Q: A histidine on one of the target's helices sits in the middle of this site, ringed by binder side chains. The target is an acyltransferase from Pseudomonadota, and the binder is an 84-residue minibinder.

Target sequence: MSDDTLQHTQFDGVADYVAALDTVCSSAQHTLNIFEKNFEDIGFDSAARFDVLRIFLLANSTNRLNLLVHDPQYLTRRCPRMIELLRQFGHSMSIHQTPKNLQHISDPFAVADLDHYVRRYHFDDTRGLLARNDPEESRRLNLRFHEMWASSHPCASGTTLGL

Starting binder: GLAERAAAKERQLAEQVEEMFRSPDLGERERMLREILRNVKREFAGHPQHARNLASTAIDFIRLQRPPRGEADRYEEIAAEVMA

The two are predicted to dock like this:
Amino acid sequence: MSDDTLQHTQFDGVADYVAALDTVCSSAQHTLNIFEKNFEDIGFDSAARFDVLRIFLLANSTNRLNLLVHDPQYLTRRCPRMIELLRQFGHSMSIHQTPKNLQHISDPFAVADLDHYVRRYHFDDTRGLLARNDPEESRRLNLRFHEMWASSHPCASGTTLGL
Amino acid sequence: GLAERAAAKERQLAEQVEEMFRSPDLGERERMLREILRNVKREFAGHPQHARNLASTAIDFIRLQRPPRGEADRYEEIAAEVMA
């Protein structure tokens, strides 16, 4: 049995956020939901991140990766590894854009299952919180993610982009 | 508006999936899922992207209940049938 003690770690710095995001991504066993403004300033298309996400998607064909973004331009134009991942795993991975009336929401987060999360206080804030084994807040963030998802639209497709 | 209705349905789906998995009978769980998804399709008639997003969410919530793989595949087949 893994250590299931609730752990909160505050951080300040983009590098720490990136490491915390990779920790959350590496912890996912079933679903991984990531919300960002545009993914631009966090090196989202790194080889290391590609490997972490690919391992998650390969571990079980029912695993689900959802990316939700206000502005998808960086993902579609500057993230060839993420687009390749979408091509390979189009049945398990989706990238959606938020509708305009939700684009005032400004605190990015990622949630693994109902267990772990990372969040920053604002897109322009380097401060945030990494939490492990916090099911109460992870459930709230997961529900918040899906409330935004319900009105979102696909903005990239593995089959369309894979021509 | 529509966004508020969709958000409320997300909360309802979470409760409905939890209730679905209180039943020990596979046939009953399949029946409950069909009813959940038919209600989504009906309630969001005219808004097919919302309906598909909500169906996808229901399946994500089911994955978090950790059903056996064969059972999980069956629920995805049901969703494809109902939402077609």

How do they meet?

A: That histidine is target H146. Binder helices 1 and 3 lie against its helix, and helix 3 also reaches the neighboring strands and loops. Every structure and binding outcome here is a computed prediction, not a measurement.

Q: Could F61L boost the binder's affinity for the target?

A: No, it likely reduces binding. Binder F61, on helix 3, rests against target H146, whereas leucine finds no lasting contact. Helix 1 also loses contacts with target L143 and A150. The aromatic ring probably offers the histidine a reach and a flat surface that leucine lacks. The starting design remains the current lead.

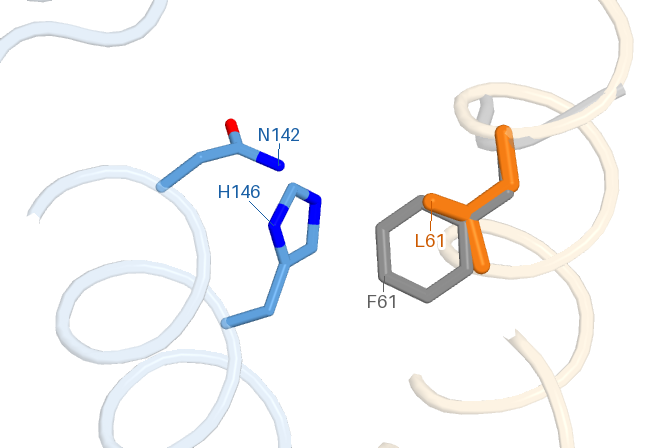
F61L beside target N142 and H146, with the old side chain in gray, the new one in orange and target residues in blue. The close-ups each come from a single predicted structure, whose polar contacts are dashed; the text counts only contacts that most of the models share.

Q: Can the Q49E variant out-bind the current lead?

A: No, it is predicted to fall short. Binder Q49, on helix 3, lies against target P154. Glutamate trades that packing for a hydrogen bond to target H153, and binder D60 loses its salt bridge to target R64. The new bond apparently does not repay those losses, so glutamine stays.

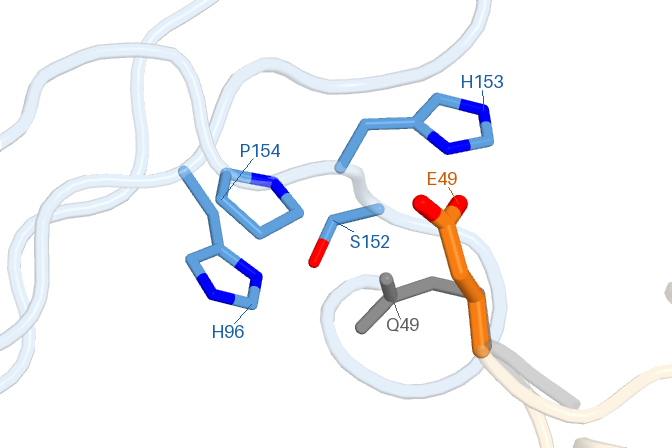
Q49E with target H96, S152, H153 and P154.

Q: Does A6V confer improved recognition of the target?

A: No, predicted recognition worsens. Binder A6, on helix 1, only grazes target A150 and S151. Valine does settle against A150, but binder E10 loses that same partner, binder R11 leaves target L143, and the salt bridge from binder D60 disappears. Despite some new contacts elsewhere, the branched side chain may disturb how the helix sits. Alanine stays.

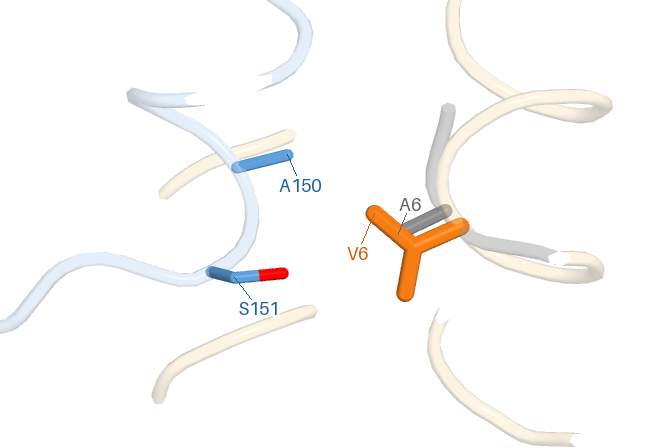
A6V next to target A150 and S151.

Q: If you tried T57H, what outcome for binding would you anticipate?

A: A large predicted decline. Binder T57, on helix 3, both touches target H146 and hydrogen-bonds to it. With histidine, the binder is modeled in a different placement, where H57 bonds to target D107, R140 and R144. The original arrangement probably has room for a small polar side chain but not a ring, so threonine is kept.

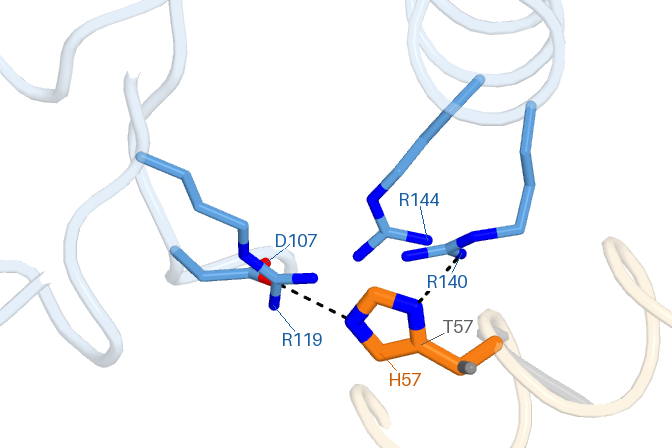
T57H with target D107, R119, R140 and R144, the old binder superimposed on the new pose.

Q: True or false: relative to the current lead, R69Q would favor binding.

A: True, according to the prediction. Binder R69, on helix 4, only skims target N60 and S61, and glutamine is similarly peripheral, brushing T62 as well. Elsewhere, binder Q49 gains contact with target H153, while binder E18 loses its salt bridge to target R139. These contacts do not clearly explain the gain. R69Q is carried forward in the current lead.

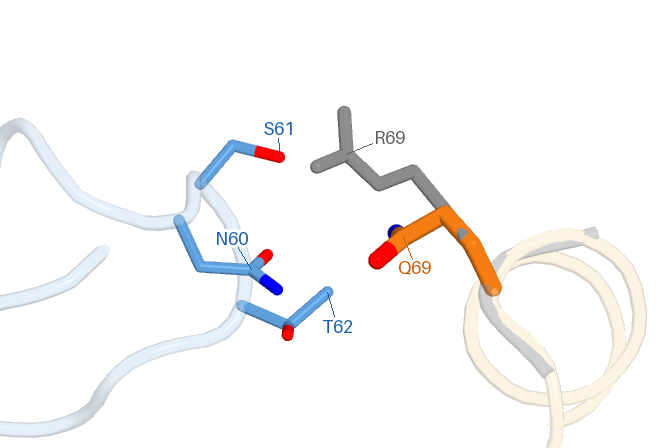
R69Q by target N60, S61 and T62.

Q: Is the A6I/D60H variant an improvement over the current lead?

A: No, it is predicted to be a large step backward. In the lead, binder D60 on helix 3 lies against target R64 and H146, forms a salt bridge with R64 and hydrogen-bonds to target N66, while binder A6 hardly reaches the target. The variant cannot be placed reliably, so its contacts are unknown. Both substitutions add bulk and one removes a negative charge, but their effects cannot be separated. Neither is kept.

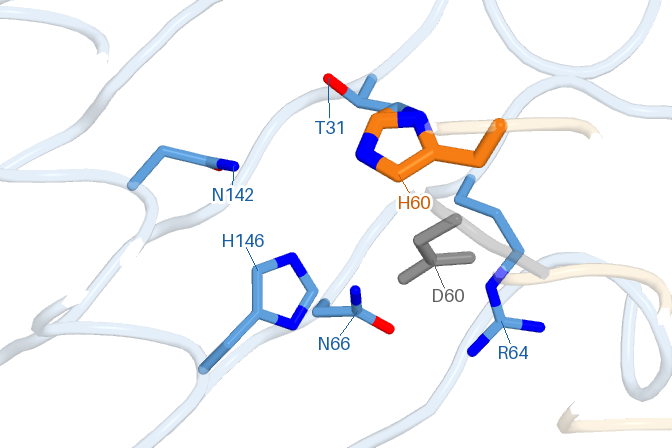
D60H among target T31, R64, N66, N142 and H146.

Q: Could R63N/D73E boost affinity for the target?

A: Yes, it likely boosts binding. Binder R63, on helix 3, hydrogen-bonds to the backbone of target T62 but puts a positive charge near target R64. Asparagine keeps the bond while shedding the charge and the packing. On helix 4, binder D73 only grazes target T62, whereas the longer glutamate hydrogen-bonds to target S61. Relieved repulsion, the new bond or both may be responsible. The pair joins R69Q in the current lead.

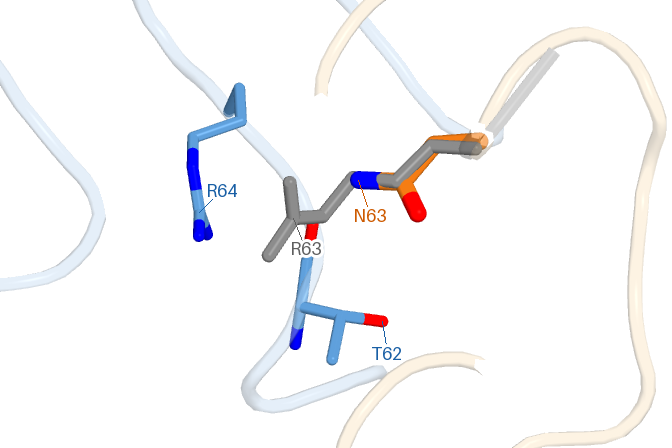
R63N facing target T62 and R64.

Q: Can the D60N/E76R variant out-bind the current lead?

A: No, it is expected to fall short. At binder position 60, asparagine keeps the hydrogen bond to target N66 and the packing, adding target T31. Binder E76, on helix 4, has a salt bridge to target R64 and a hydrogen bond to target H91; arginine loses both and bonds to the backbone of target S61. Removing two negative charges near R64 while adding a positive one is plausibly unfavorable, though neither substitution is isolated. Both are dropped.

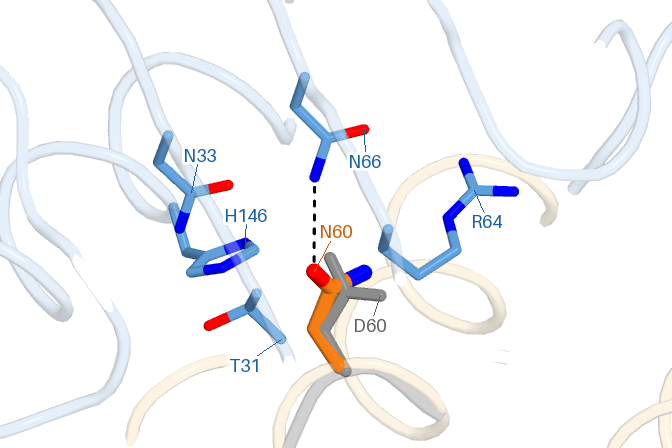
D60N with target T31, N33, R64, N66 and H146.

Q: Does N63H/A79W confer improved recognition of the target?

A: No, modeled recognition is about the same. Histidine at binder position 63 preserves the backbone hydrogen bond to target T62 and adds packing against T62 and R64, while binder E73 loses its bond to target S61. Binder position 79, on helix 4, makes no lasting contact as either alanine or tryptophan. The lead is unchanged.

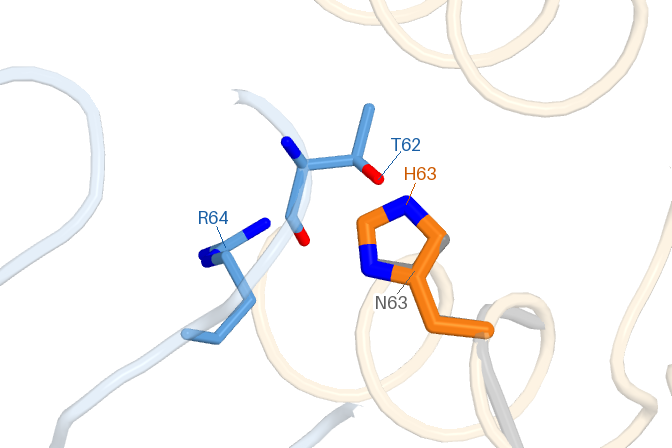
N63H alongside target T62 and R64.

Q: What would you anticipate for binding with G70A?

A: Essentially no predicted change. Neither glycine nor alanine engages the target consistently from this spot on binder helix 4. Neighboring Q69 gains a hydrogen bond to target N60 with no evident benefit, and glycine stays.

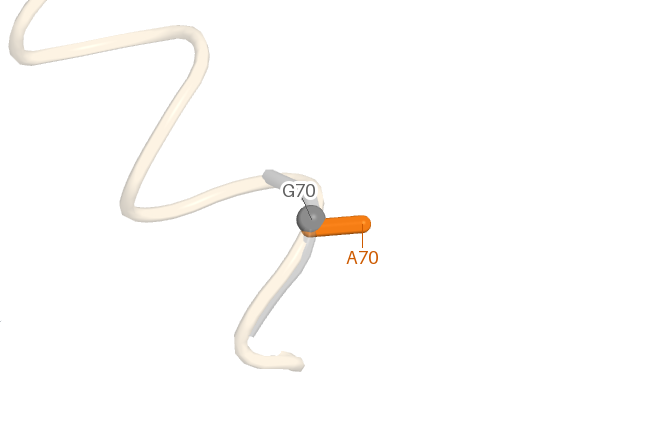
G70A, with no target residue near enough to be drawn.

Q: True or false: relative to the current lead, E10N/E76Q would favor binding.

A: False; predicted binding stays about level. Binder E10, on helix 1, lies against target L143, H146 and E147. The shorter asparagine keeps only H146 but bonds to its backbone. Glutamine at binder position 76 gives up the links to target R64 and H91 for a backbone hydrogen bond to target T62. Gains and losses may cancel, and neither substitution is carried forward.

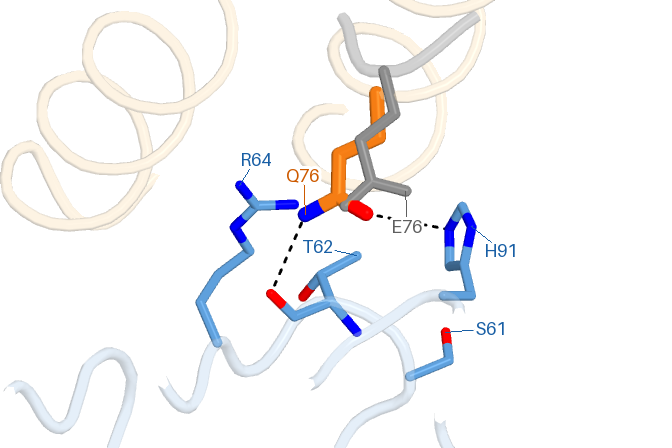
E76Q near target S61, T62, R64 and H91.

Q: Is the D60L variant an improvement over the current lead?

A: No, predicted binding is far worse. Binder D60 sits against target R64 and H146 and hydrogen-bonds to target N66; with leucine, no dependable bound arrangement emerges. Leucine can neither accept that bond nor complement the arginine's charge, which suggests that this polar spot needs a polar partner. Aspartate stays.

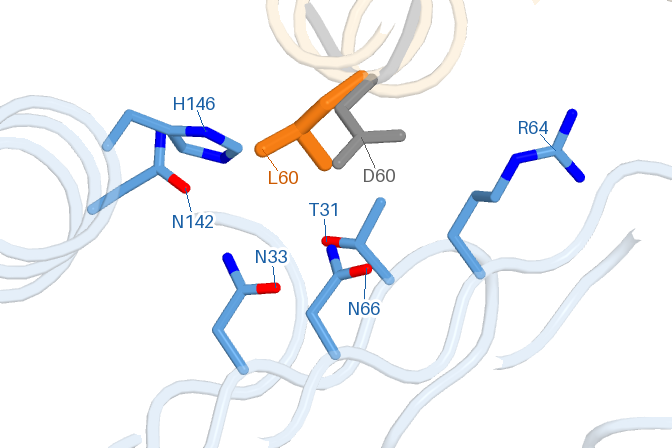
D60L superimposed on the earlier design's pose, with target T31, N33, R64, N66, N142 and H146.

Q: Could E10V boost the binder's affinity?

A: Yes, it likely does. Valine keeps binder position 10 against target H146 and E147 while letting go of L143. Elsewhere, binder D60 gains contact with target T31, and binder E18 loses the salt bridge to target R139 that it had regained. Valine may help by offering compact nonpolar packing without a negative charge beside E147. Charge removal alone may not suffice, since the design with E10N only ties, although E76Q clouds that comparison. E10V enters the current lead.

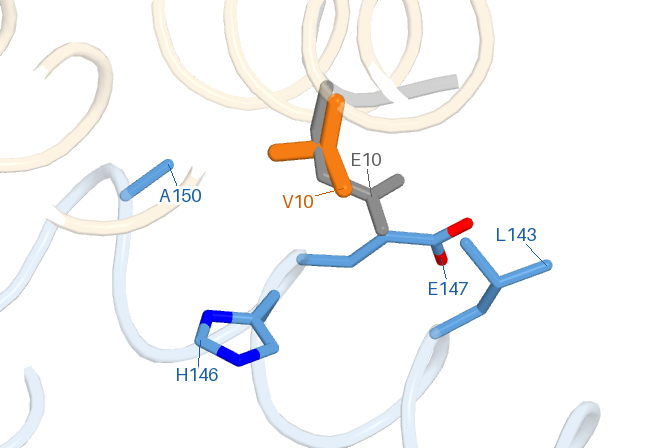
E10V against target L143, H146, E147 and A150.

Q: Can the N53Y/N63T variant out-bind the current lead?

A: No, it is predicted to fall far short. Binder N53, on helix 3, hydrogen-bonds to the backbone of target W149, A150 and S152, and binder N63 to that of target T62. The variant has no trustworthy placement. A bulky tyrosine seems unlikely to reproduce the small amide's bonds, but threonine may also be too short to reach T62, so the cause is unresolved. Both asparagines stay.

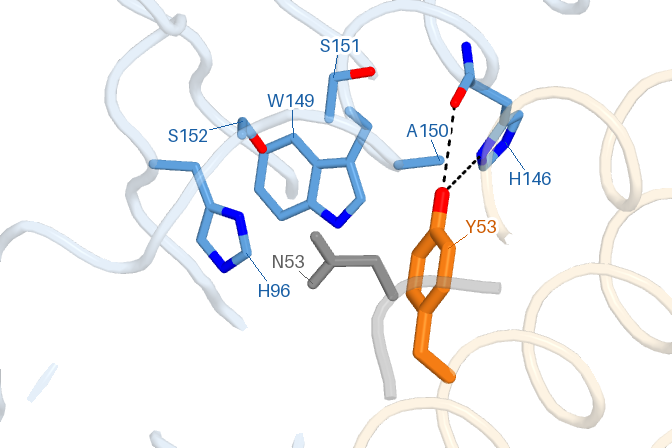
N53Y amid target H96, H146, W149, A150, S151 and S152.

Q: Does E76W confer improved recognition of the target?

A: No, predicted recognition is essentially unaffected. Binder position 76 loses its salt bridge to target R64, but the indole lies against target T62, R64 and H91. Meanwhile, R64 gains a hydrogen bond from binder S56 and a salt bridge with binder D60, which may compensate. Glutamate is kept.

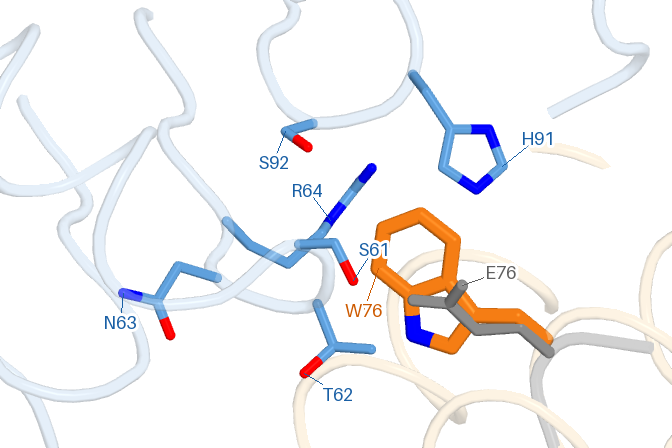
E76W with target S61, T62, N63, R64, H91 and S92.

Q: Which design comes out best overall?

A: The one carrying E10V/R63N/R69Q/D73E. It is predicted to bind far better than the start, with a confidently modeled interface.

Final binder: GLAERAAAKVRQLAEQVEEMFRSPDLGERERMLREILRNVKREFAGHPQHARNLASTAIDFINLQRPPQGEAERYEEIAAEVMA

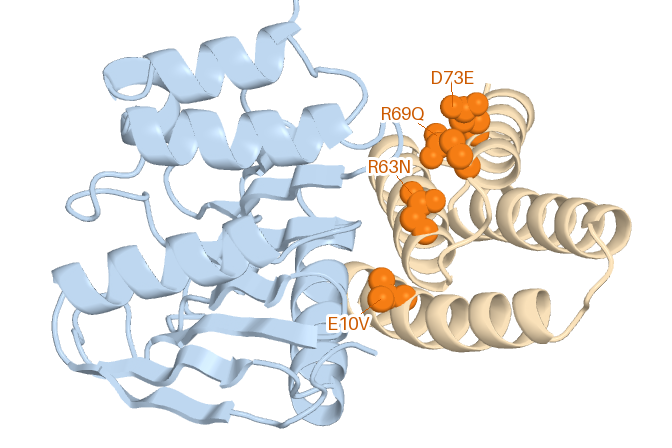
The whole final complex, with the target in pale blue, the binder in pale orange and side chains that differ from the start as orange spheres.

Q: What does this target want from a binder?

A: The predictions favor an interface carried by binder helix 3, with a small polar T57 and an aromatic F61 against target H146, an acidic D60 beside target R64 and N66, and a neutral Q49 against target P154. The amide of binder N53 bonds to exposed target backbone and looks worth preserving, though it is never changed alone. Binder L64, R66 and R11 add packing and salt bridges, but are not varied.

Around that core, the predictions favor a small alanine at binder position 6, valine at 10 and glutamine over arginine at 69. They also favor a neutral hydrogen-bonding side chain at 63 together with glutamate at 73. Positions 70 and 79 appear tolerant, as does 76 with acidic or neutral side chains. They disfavor extra bulk at 6 or 57, leucine at 60 or 61, an acid at 49, and combined substitutions that make the surface facing target R64 more positive.